# Mutating a minibinder against HscB

The target was the co-chaperone protein HscB from Xenorhabdus nematophila.

Target sequence: MDYFTLFGLPARYALDRELLATRYQELQRQFHPDRFANQPEREKTLALQQATTINTGYQTLKHPLKRAEYMLSQQGFDLSNEQHTMQDTAFLMQQLELREELDAIEHSSDTEAVLSGFSSRLNKMIKTRREQMEQQLDAAEWLIAADTVRKLRFLDKLQQQVEQLEERLLGDF

Starting binder: MSKEELLKKFREDLAEILEKYRSGELDAEEALASAGSKYDEAVSEFDDDEFFDALFDFLREIRDLRQ

The two are predicted to dock like this:
């Protein structure tokens, strides 16, 4: 049983986050450990396994990139599979340029202003590709969607590094 | 596989790809595609900054060798 079926949602990228949260809470109540306290160990074990599946499914579907990766894996496009490698190698060299820009920011005399500008530019790149990813997944364009997801993995990692630098700068307050 | 073992394997894979590039067995695009594939495989197990850093060290080597 896939996670979309588990939560009673259409199997598409665009989903109602409030409905997902509501369905998660309903399933959590149904499989709460207290409901199985007087059951044999087998039934308790099965209930714990189901509760784990519900939690994992919720965390997967609520996260934009994990949801995309899950949808791709269901269609045989596992990003860890060598047969589905990155096709846009120029993108990797562009990521090197972005990483070197970020590294230089820490040593600039106007760190906060430069970092804010870099973060804004990176967020626009991420937003653009998330919009492409949603369209591609819901149009069942699995190969190009896989490439877009690989690109977003890099951009999201760079954004995490921006956030870490921002936290270090704010931590001085 | 532990994070440390996976990171060691990833670095070894990148070193092998780099040697194949130096020898002419792979061109730059083939080397980059192979490294990207190994990165995707590694971070499916552990999402850690050290894999990202190792990949960027490789990318710098490729850029420097092309010049």
């Amino acid at each position: 049983m896939d996670y979309f079926t588990l939560f009673g949602l259409p199997a598409r990228y665009a989903l109602d986050r409030e409905l997902l949260a509501t369905r998660y809470q309903e399933l959590q109540r149904q499989f709460h450990p207290d409901r199985f306290a007087n059951q044999p160990e087998r039934e308790k074990t099965l209930a714990l396994q189901q509760a784990t599946t519900i939690n994992t499914g919720y965390q997967t579907l609520k996260h934009p990139l994990k949801r995309a990766e899950y949808m791709l894996s269901q269609q045989g496009f596992d990003l860890s599979n060598e047969q589905h490698t990155m096709q846009d190698t120029a993108f990797l060299m562009q990521q090197l340029e972005l990483r070197e820009e970020l590294d230089a920011i820490e040593h600039s005399s106007d760190t906060e202003a430069v970092l804010s500008g870099f973060s804004s530019r990176l967020n626009k790149m991420i937003k653009t590709r998330r919009e492409q990813m949603e369209q591609q997944l819901d149009a069942a364009e699995w190969l190009i969607a896989a490439d877009t997801v690989r690109k977003l993995r890099f951009l999201d990692k760079l954004q995490q590094q921006v956030e870490q630098l921002e936290e270090r700068l704010l931590g001085d307050f | 596989m532990s994070k440390e073992e996976l990171l060691k394997k990833f670095r070894e894979d990148l070193a092998e790809i780099l040697e194949k590039y130096r020898s002419g067995e792979l061109d730059a695009e083939e080397a980059l595609a192979s490294a990207g594939s190994k990165y995707d495989e590694a971070v499916s197990e552990f999402d850690d900054d050290e894999f990202f850093d190792a990949l960027f060290d490789f990318l710098r080597e490729i850029r420097d060798l092309r010049q």

All structures and binding outcomes here were computed, not measured.

## Round 1: Glu29 to Asp, Phe56 to Ile

The binder's Glu29 grazed target Thr89, and its Phe56 lay against target Gln95, Leu96 and Arg99. The predicted consequence for binding was a gain, making this the best design so far. Asp29 hydrogen-bonded to Thr89, while Ile56 kept Leu96 and Arg99. The shorter acid may have fitted better, though neither mutation was tested alone.

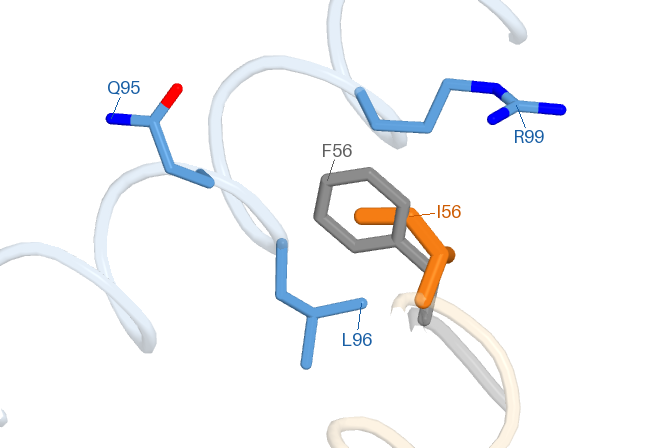
Phe56 to Ile, with the old side chain gray, the new one orange, and target Gln95, Leu96 and Arg99 blue. Here and below, any dashes link polar atoms that lie close in one sampled model; some don't hold up in repeat predictions, and the text doesn't count them.

## Round 2: Leu32 to Met, Asp48 to Glu

Leu32 rested on target Thr89 and Met93; Asp48 brushed target Lys157. The pair weakened predicted binding and was dropped. Both replacements kept those partners, so the cost may have arisen elsewhere, as where binder Phe52 lost target Phe154.

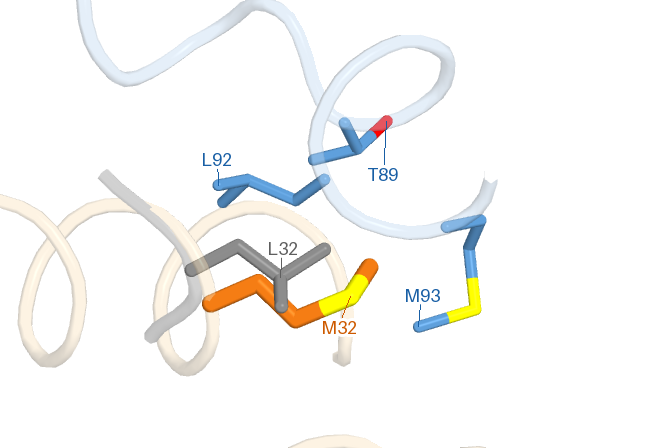
Leu32 to Met beside target Thr89, Leu92 and Met93.

## Round 3: Ser37 to Pro, Glu41 to Lys, Glu50 to Pro, Leu55 to Phe

Ser37 touched target Thr85, Glu41 sat near the like-charged target Glu82, and Leu55 met target Phe154; Glu50 had no steady partner. The modelled grip stayed about the same, and the set was not kept. Pro37 added target Glu82, Lys41 reached Ser80, and Phe55 added Leu92. Helix strain from the prolines may have offset any relief of charge repulsion.

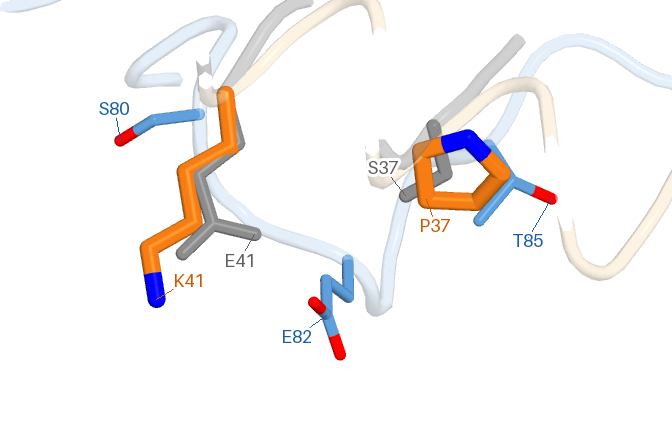
Ser37 to Pro and Glu41 to Lys near target Ser80, Glu82 and Thr85.

## Round 4: Leu32 to Met, Gly36 to Ala, Val43 to Ile, Asp53 to Asn

Leu32 contacted target Thr89 and Met93, Gly36 and Val43 skimmed target Leu92 and Arg153 respectively, and Asp53 paired with target Arg99. The computed result was a slight gain, and all four were carried forward. Ala36 settled against target Met86 and Leu92, and Asn53 hydrogen-bonded to Arg99 and Gln161. Alanine may have filled a small gap and steadied the helix, but its share was not isolated.

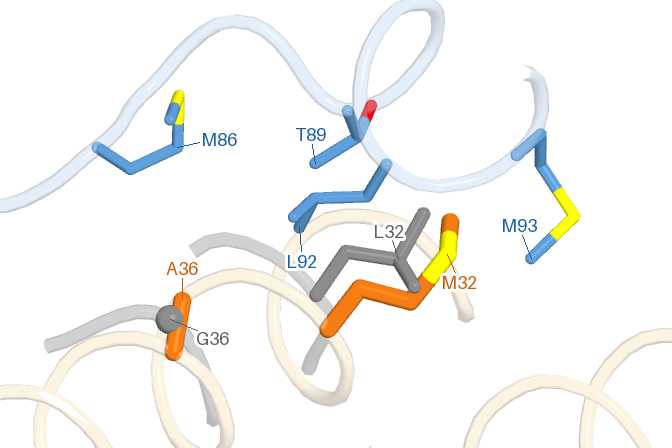
Leu32 to Met and Gly36 to Ala beside target Met86, Thr89, Leu92 and Met93.

## Round 5: Asp40 to Phe

Asp40, in the binder's second helix, formed salt bridges with target Arg150 and Arg153. This single mutation strengthened predicted binding, giving the best design so far. Phe40 lay against both arginines and also target Leu79 and Phe154. Arginine offers flat and nonpolar surface as well as charge, so burying this patch probably outweighed the lost salt bridges.

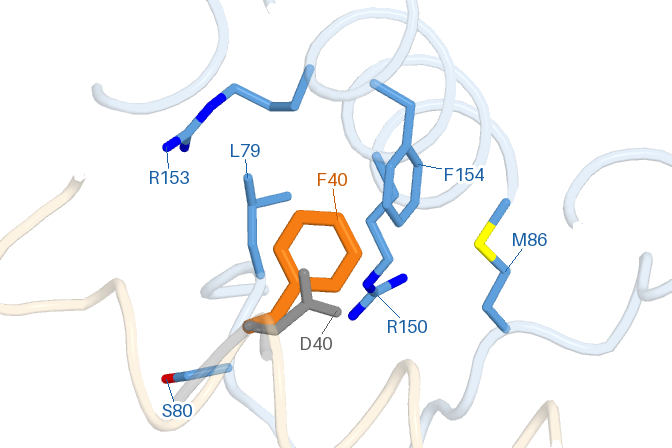
Asp40 to Phe among target Leu79, Arg150, Arg153 and Phe154.

## Round 6: Met32 to Val, Arg63 to Trp

Met32 touched target Thr89 and Met93, while Arg63 lay on target Leu96 and paired with Glu100. The expected grip was essentially unaltered, and neither mutation stayed. Val32 traded Met93 for Leu92, and Trp63 kept only Leu96, suggesting that this salt bridge was dispensable here.

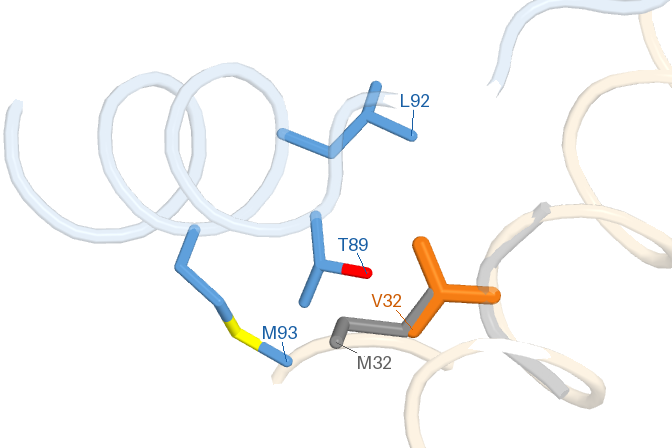
Met32 to Val near target Thr89, Leu92 and Met93.

## Round 7: Asn53 to Leu, Ile56 to Gln

In the third helix, Asn53 hydrogen-bonded to target Arg99 and Gln161, and Ile56 contacted Leu96 and Arg99. The pair made no clear difference to predicted binding and was set aside. Leu53 lost those bonds, while Gln56 kept the packing and bonded to target Gln95, perhaps compensating.

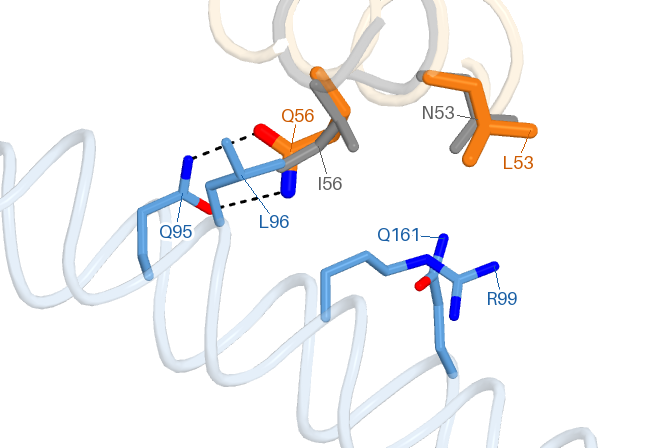
Asn53 to Leu and Ile56 to Gln beside target Gln95, Leu96, Arg99 and Gln161.

## Round 8: Glu41 to Thr, Asn53 to Gln, Arg60 to Trp, Arg63 to Tyr

Glu41 grazed target Ser80, Asn53 bonded to target Arg99 and Gln161, and both binder arginines engaged target Leu96 and Glu100. The mutations greatly weakened predicted binding and were rejected. No reliable arrangement of the complex emerged, so leaving Glu100 without either positive partner is only a possible explanation.

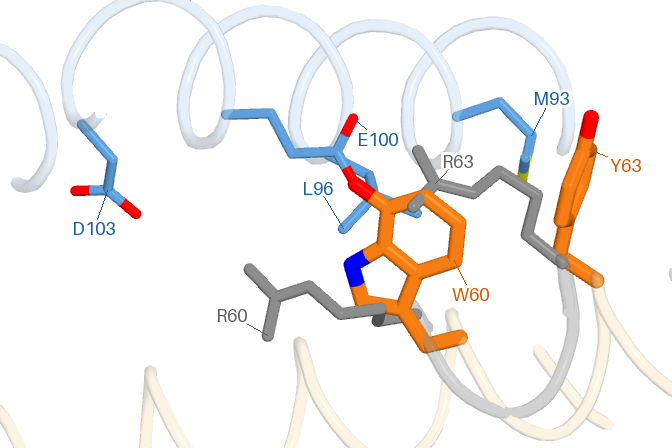
Arg60 to Trp and Arg63 to Tyr with target Met93, Leu96, Glu100 and Asp103.

## Round 9: Ile56 to Ala

Ile56 leaned on target Leu96 and Arg99. Trimming it left the modelled grip much as it was, and isoleucine stayed. Ala56 retained only Arg99, implying that bulk here contributed little.

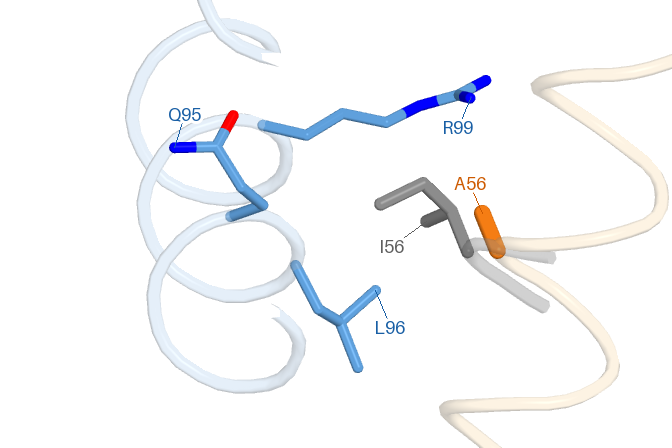
Ile56 to Ala near target Gln95, Leu96 and Arg99.

## Round 10: Phe40 to Met, Asp48 to Gln

Phe40 covered target Leu79, Arg150, Arg153 and Phe154; Asp48 scarcely reached target Lys157. The computed effect on binding was negligible, and the pair was not adopted. Met40 held only Arg150, and Gln48 remained peripheral. The contacts do not explain why the lost packing cost so little.

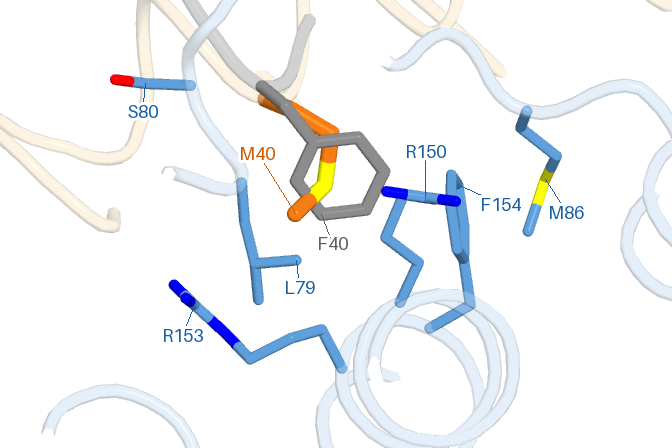
Phe40 to Met among target Leu79, Arg150, Arg153 and Phe154.

## Round 11: Met32 to Asn, Ala36 to Tyr, Ile43 to Glu, Arg63 to Val

On the target, Met32 touched Thr89 and Met93, Ala36 met Met86 and Leu92, Ile43 brushed Arg153, and Arg63 engaged Leu96 and Glu100. Predicted binding weakened sharply, and the set was discarded. Asn32 shifted to Leu92, Glu43 paired with Arg153, and Val63 lost Glu100. Tyr36 reached target Phe154 while binder Tyr39 and Phe40 lost it, suggesting that the large ring displaced its neighbours.

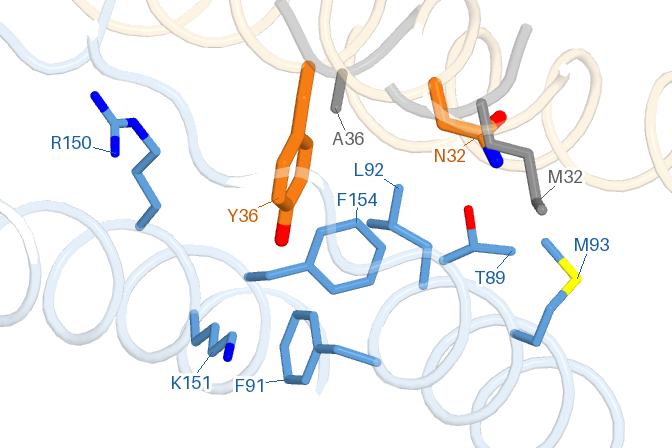
Ala36 to Tyr and Met32 to Asn near target Phe91, Leu92, Met93 and Phe154.

## Round 12: Lys9 to Leu, Asn53 to Asp

Lys9, in the first helix, had no lasting target contact; Asn53 bonded to target Arg99 and Gln161. The predicted grip held level, and neither mutation was retained. Leu9 stayed uninvolved and Asp53 restored the salt bridge to Arg99, which apparently accepted either an acid or an amide.

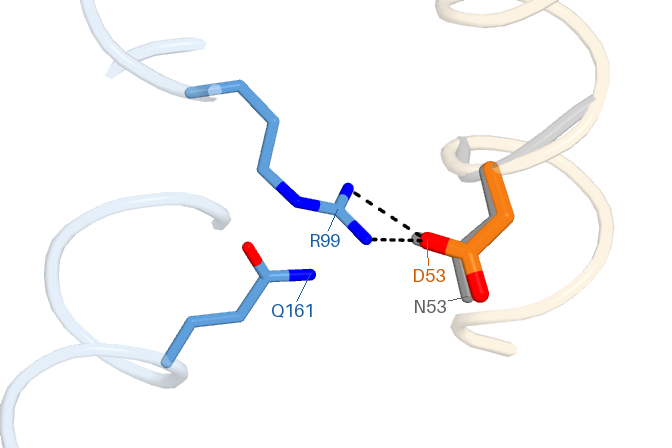
Asn53 to Asp beside target Arg99 and Gln161.

## Round 13: Met32 to Tyr, Asp47 to Asn, Asn53 to Trp, Arg60 to His

On the target, Met32 contacted Thr89 and Met93, Asp47 paired with Arg153 and Lys157, Asn53 bonded to Arg99 and Gln161, and Arg60 engaged Leu96 and Glu100. The predicted consequence was a large loss, so none was kept. The binder could not be placed with confidence; added bulk and lost charges are both plausible causes.

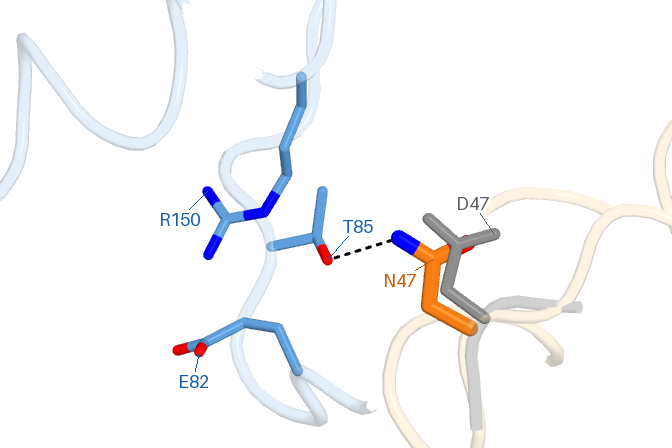
Asp47 to Asn, with the old binder laid onto the new pose, and target Glu82, Thr85 and Arg150.

## Round 14: Tyr39 to Met, Arg63 to Ile

Tyr39 rested on target Phe154, and Arg63 met target Leu96 and Glu100. The pair greatly weakened modelled binding and was dropped. Met39 still touched Phe154, while Ile63 lay on target Met93 and Leu96 without a salt bridge. Since round 6 tolerated losing that bridge, the missing aromatic ring or isoleucine's branched shape may have mattered more.

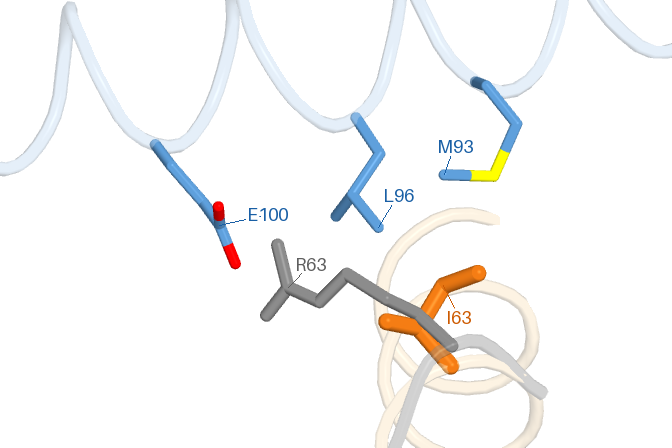
Arg63 to Ile near target Met93, Leu96 and Glu100.

## Round 15: Ala35 to Gly, Ala36 to Ile, Glu41 to Val, Asp49 to Asn

Ala35 had no steady partner, Ala36 touched target Met86 and Leu92, Glu41 skimmed target Ser80, and Asp49 engaged target Lys157 and Gln164. The expected grip loosened, and the set was rejected. Ile36 and Val41 gained packing, but Asn49 kept only a hydrogen bond to Lys157. The lost charge, or glycine's flexibility within a helix, may have outweighed the extra contact.

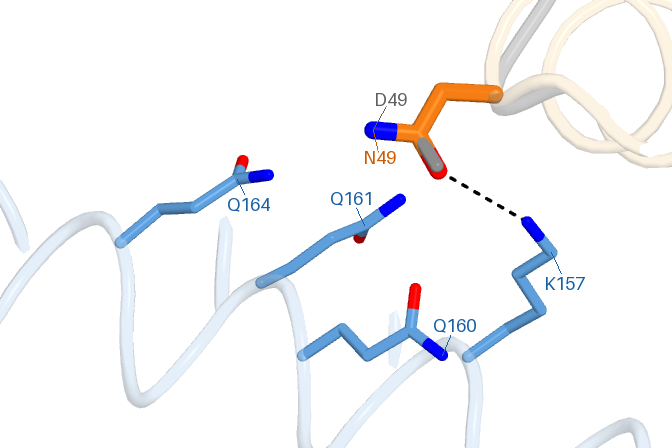
Asp49 to Asn beside target Lys157, Gln160, Gln161 and Gln164.

## Round 16: Asp29 to Tyr, Tyr39 to Met, Phe52 to Trp, Arg63 to Ile

On the target, Asp29 bonded to Thr89, Tyr39 touched Phe154, Phe52 spanned Phe154, Lys157, Leu158 and Gln161, and Arg63 engaged Leu96 and Glu100. The computed outcome was a loss, and nothing was carried forward. Tyr29 bonded to the backbone of target Gln87, Trp52 exchanged Leu158 and Gln161 for Arg153, and Ile63 touched only Met93. The two mutations shared with round 14 probably contributed, though this loss was smaller.

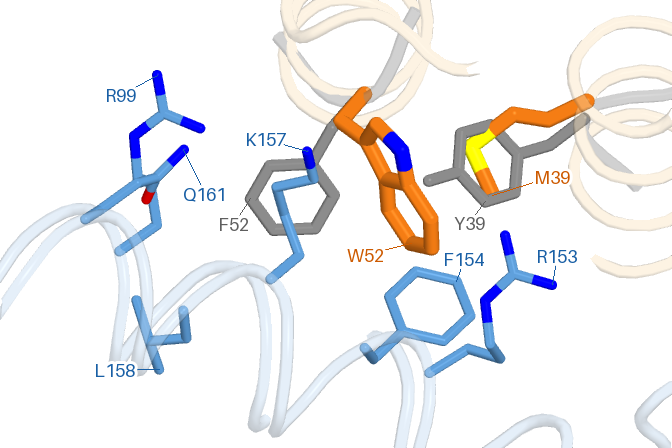
Phe52 to Trp and Tyr39 to Met among target Arg153, Phe154, Lys157 and Leu158.

## Round 17: Asp47 to Trp

Asp47, in a binder loop, formed salt bridges with target Arg153 and Lys157. The mutation left predicted binding about unchanged and was not kept. Trp47 lay along both residues and hydrogen-bonded to target Gln160, apparently making up for the lost charge pairing.

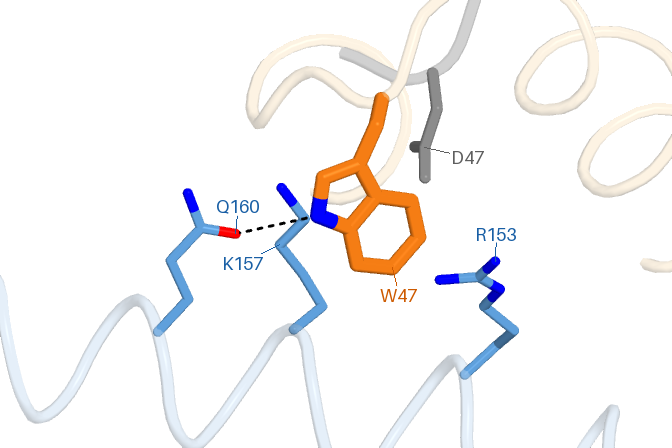
Asp47 to Trp near target Arg153, Lys157 and Gln160.

## Round 18: Phe40 to Asp, Glu45 to Lys, Leu55 to Met, Ile56 to Phe

Phe40 covered target Leu79, Arg150, Arg153 and Phe154, Leu55 shared Phe154, and Ile56 met target Leu96 and Arg99; Glu45 lacked a steady partner. The modelled grip loosened, and the set was discarded. Met55 kept Phe154 and Phe56 regained target Gln95. Asp40 recovered its salt bridges but lost Leu79 and Phe154, the likeliest cause given round 5.

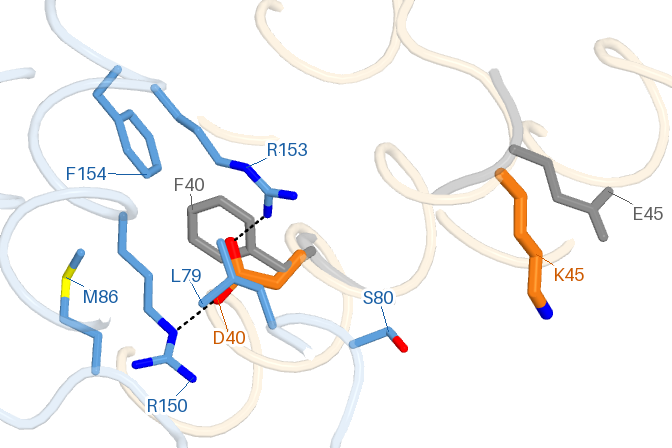
Phe40 to Asp and Glu45 to Lys with target Leu79, Arg150, Arg153 and Phe154.

## The overall best design

The design from round 5, which included the mutations of rounds 1 and 4, finished best. It was predicted to bind far better than the start, with a confidently modelled interface.

Final binder: MSKEELLKKFREDLAEILEKYRSGELDADEAMASAASKYFEAISEFDDDEFFNALIDFLREIRDLRQ

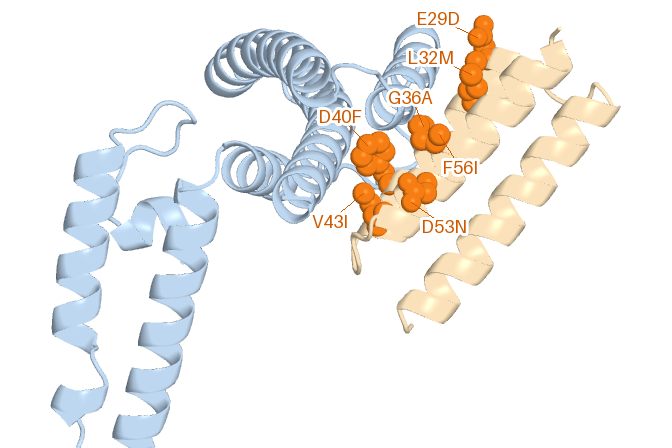
The final complex, with the target pale blue, the binder pale orange, and side chains that differ from the start as orange spheres.

## What this target wants

The predictions favored nonpolar packing from the binder's second and third helices. Tyr39, Phe40, Phe52 and Leu55 surrounded target Phe154, while Met32, a small Ala36 and Leu59 covered the region around target Leu92 and Met93. The clearest preference was for phenylalanine over aspartate at binder position 40, where methionine also appeared acceptable.

Around this core, the favored design placed Asp29 by target Thr89, Asp49 by target Lys157, and Arg60 and Arg63 by target Glu100. Binder positions 47, 53 and 56 tolerated varied chemistry.

The predictions argued against bulk at binder position 36, replacing Tyr39 or Arg60, neutralizing Asp49, and valine or isoleucine at 63, although each of these warnings came from mutations made in combination.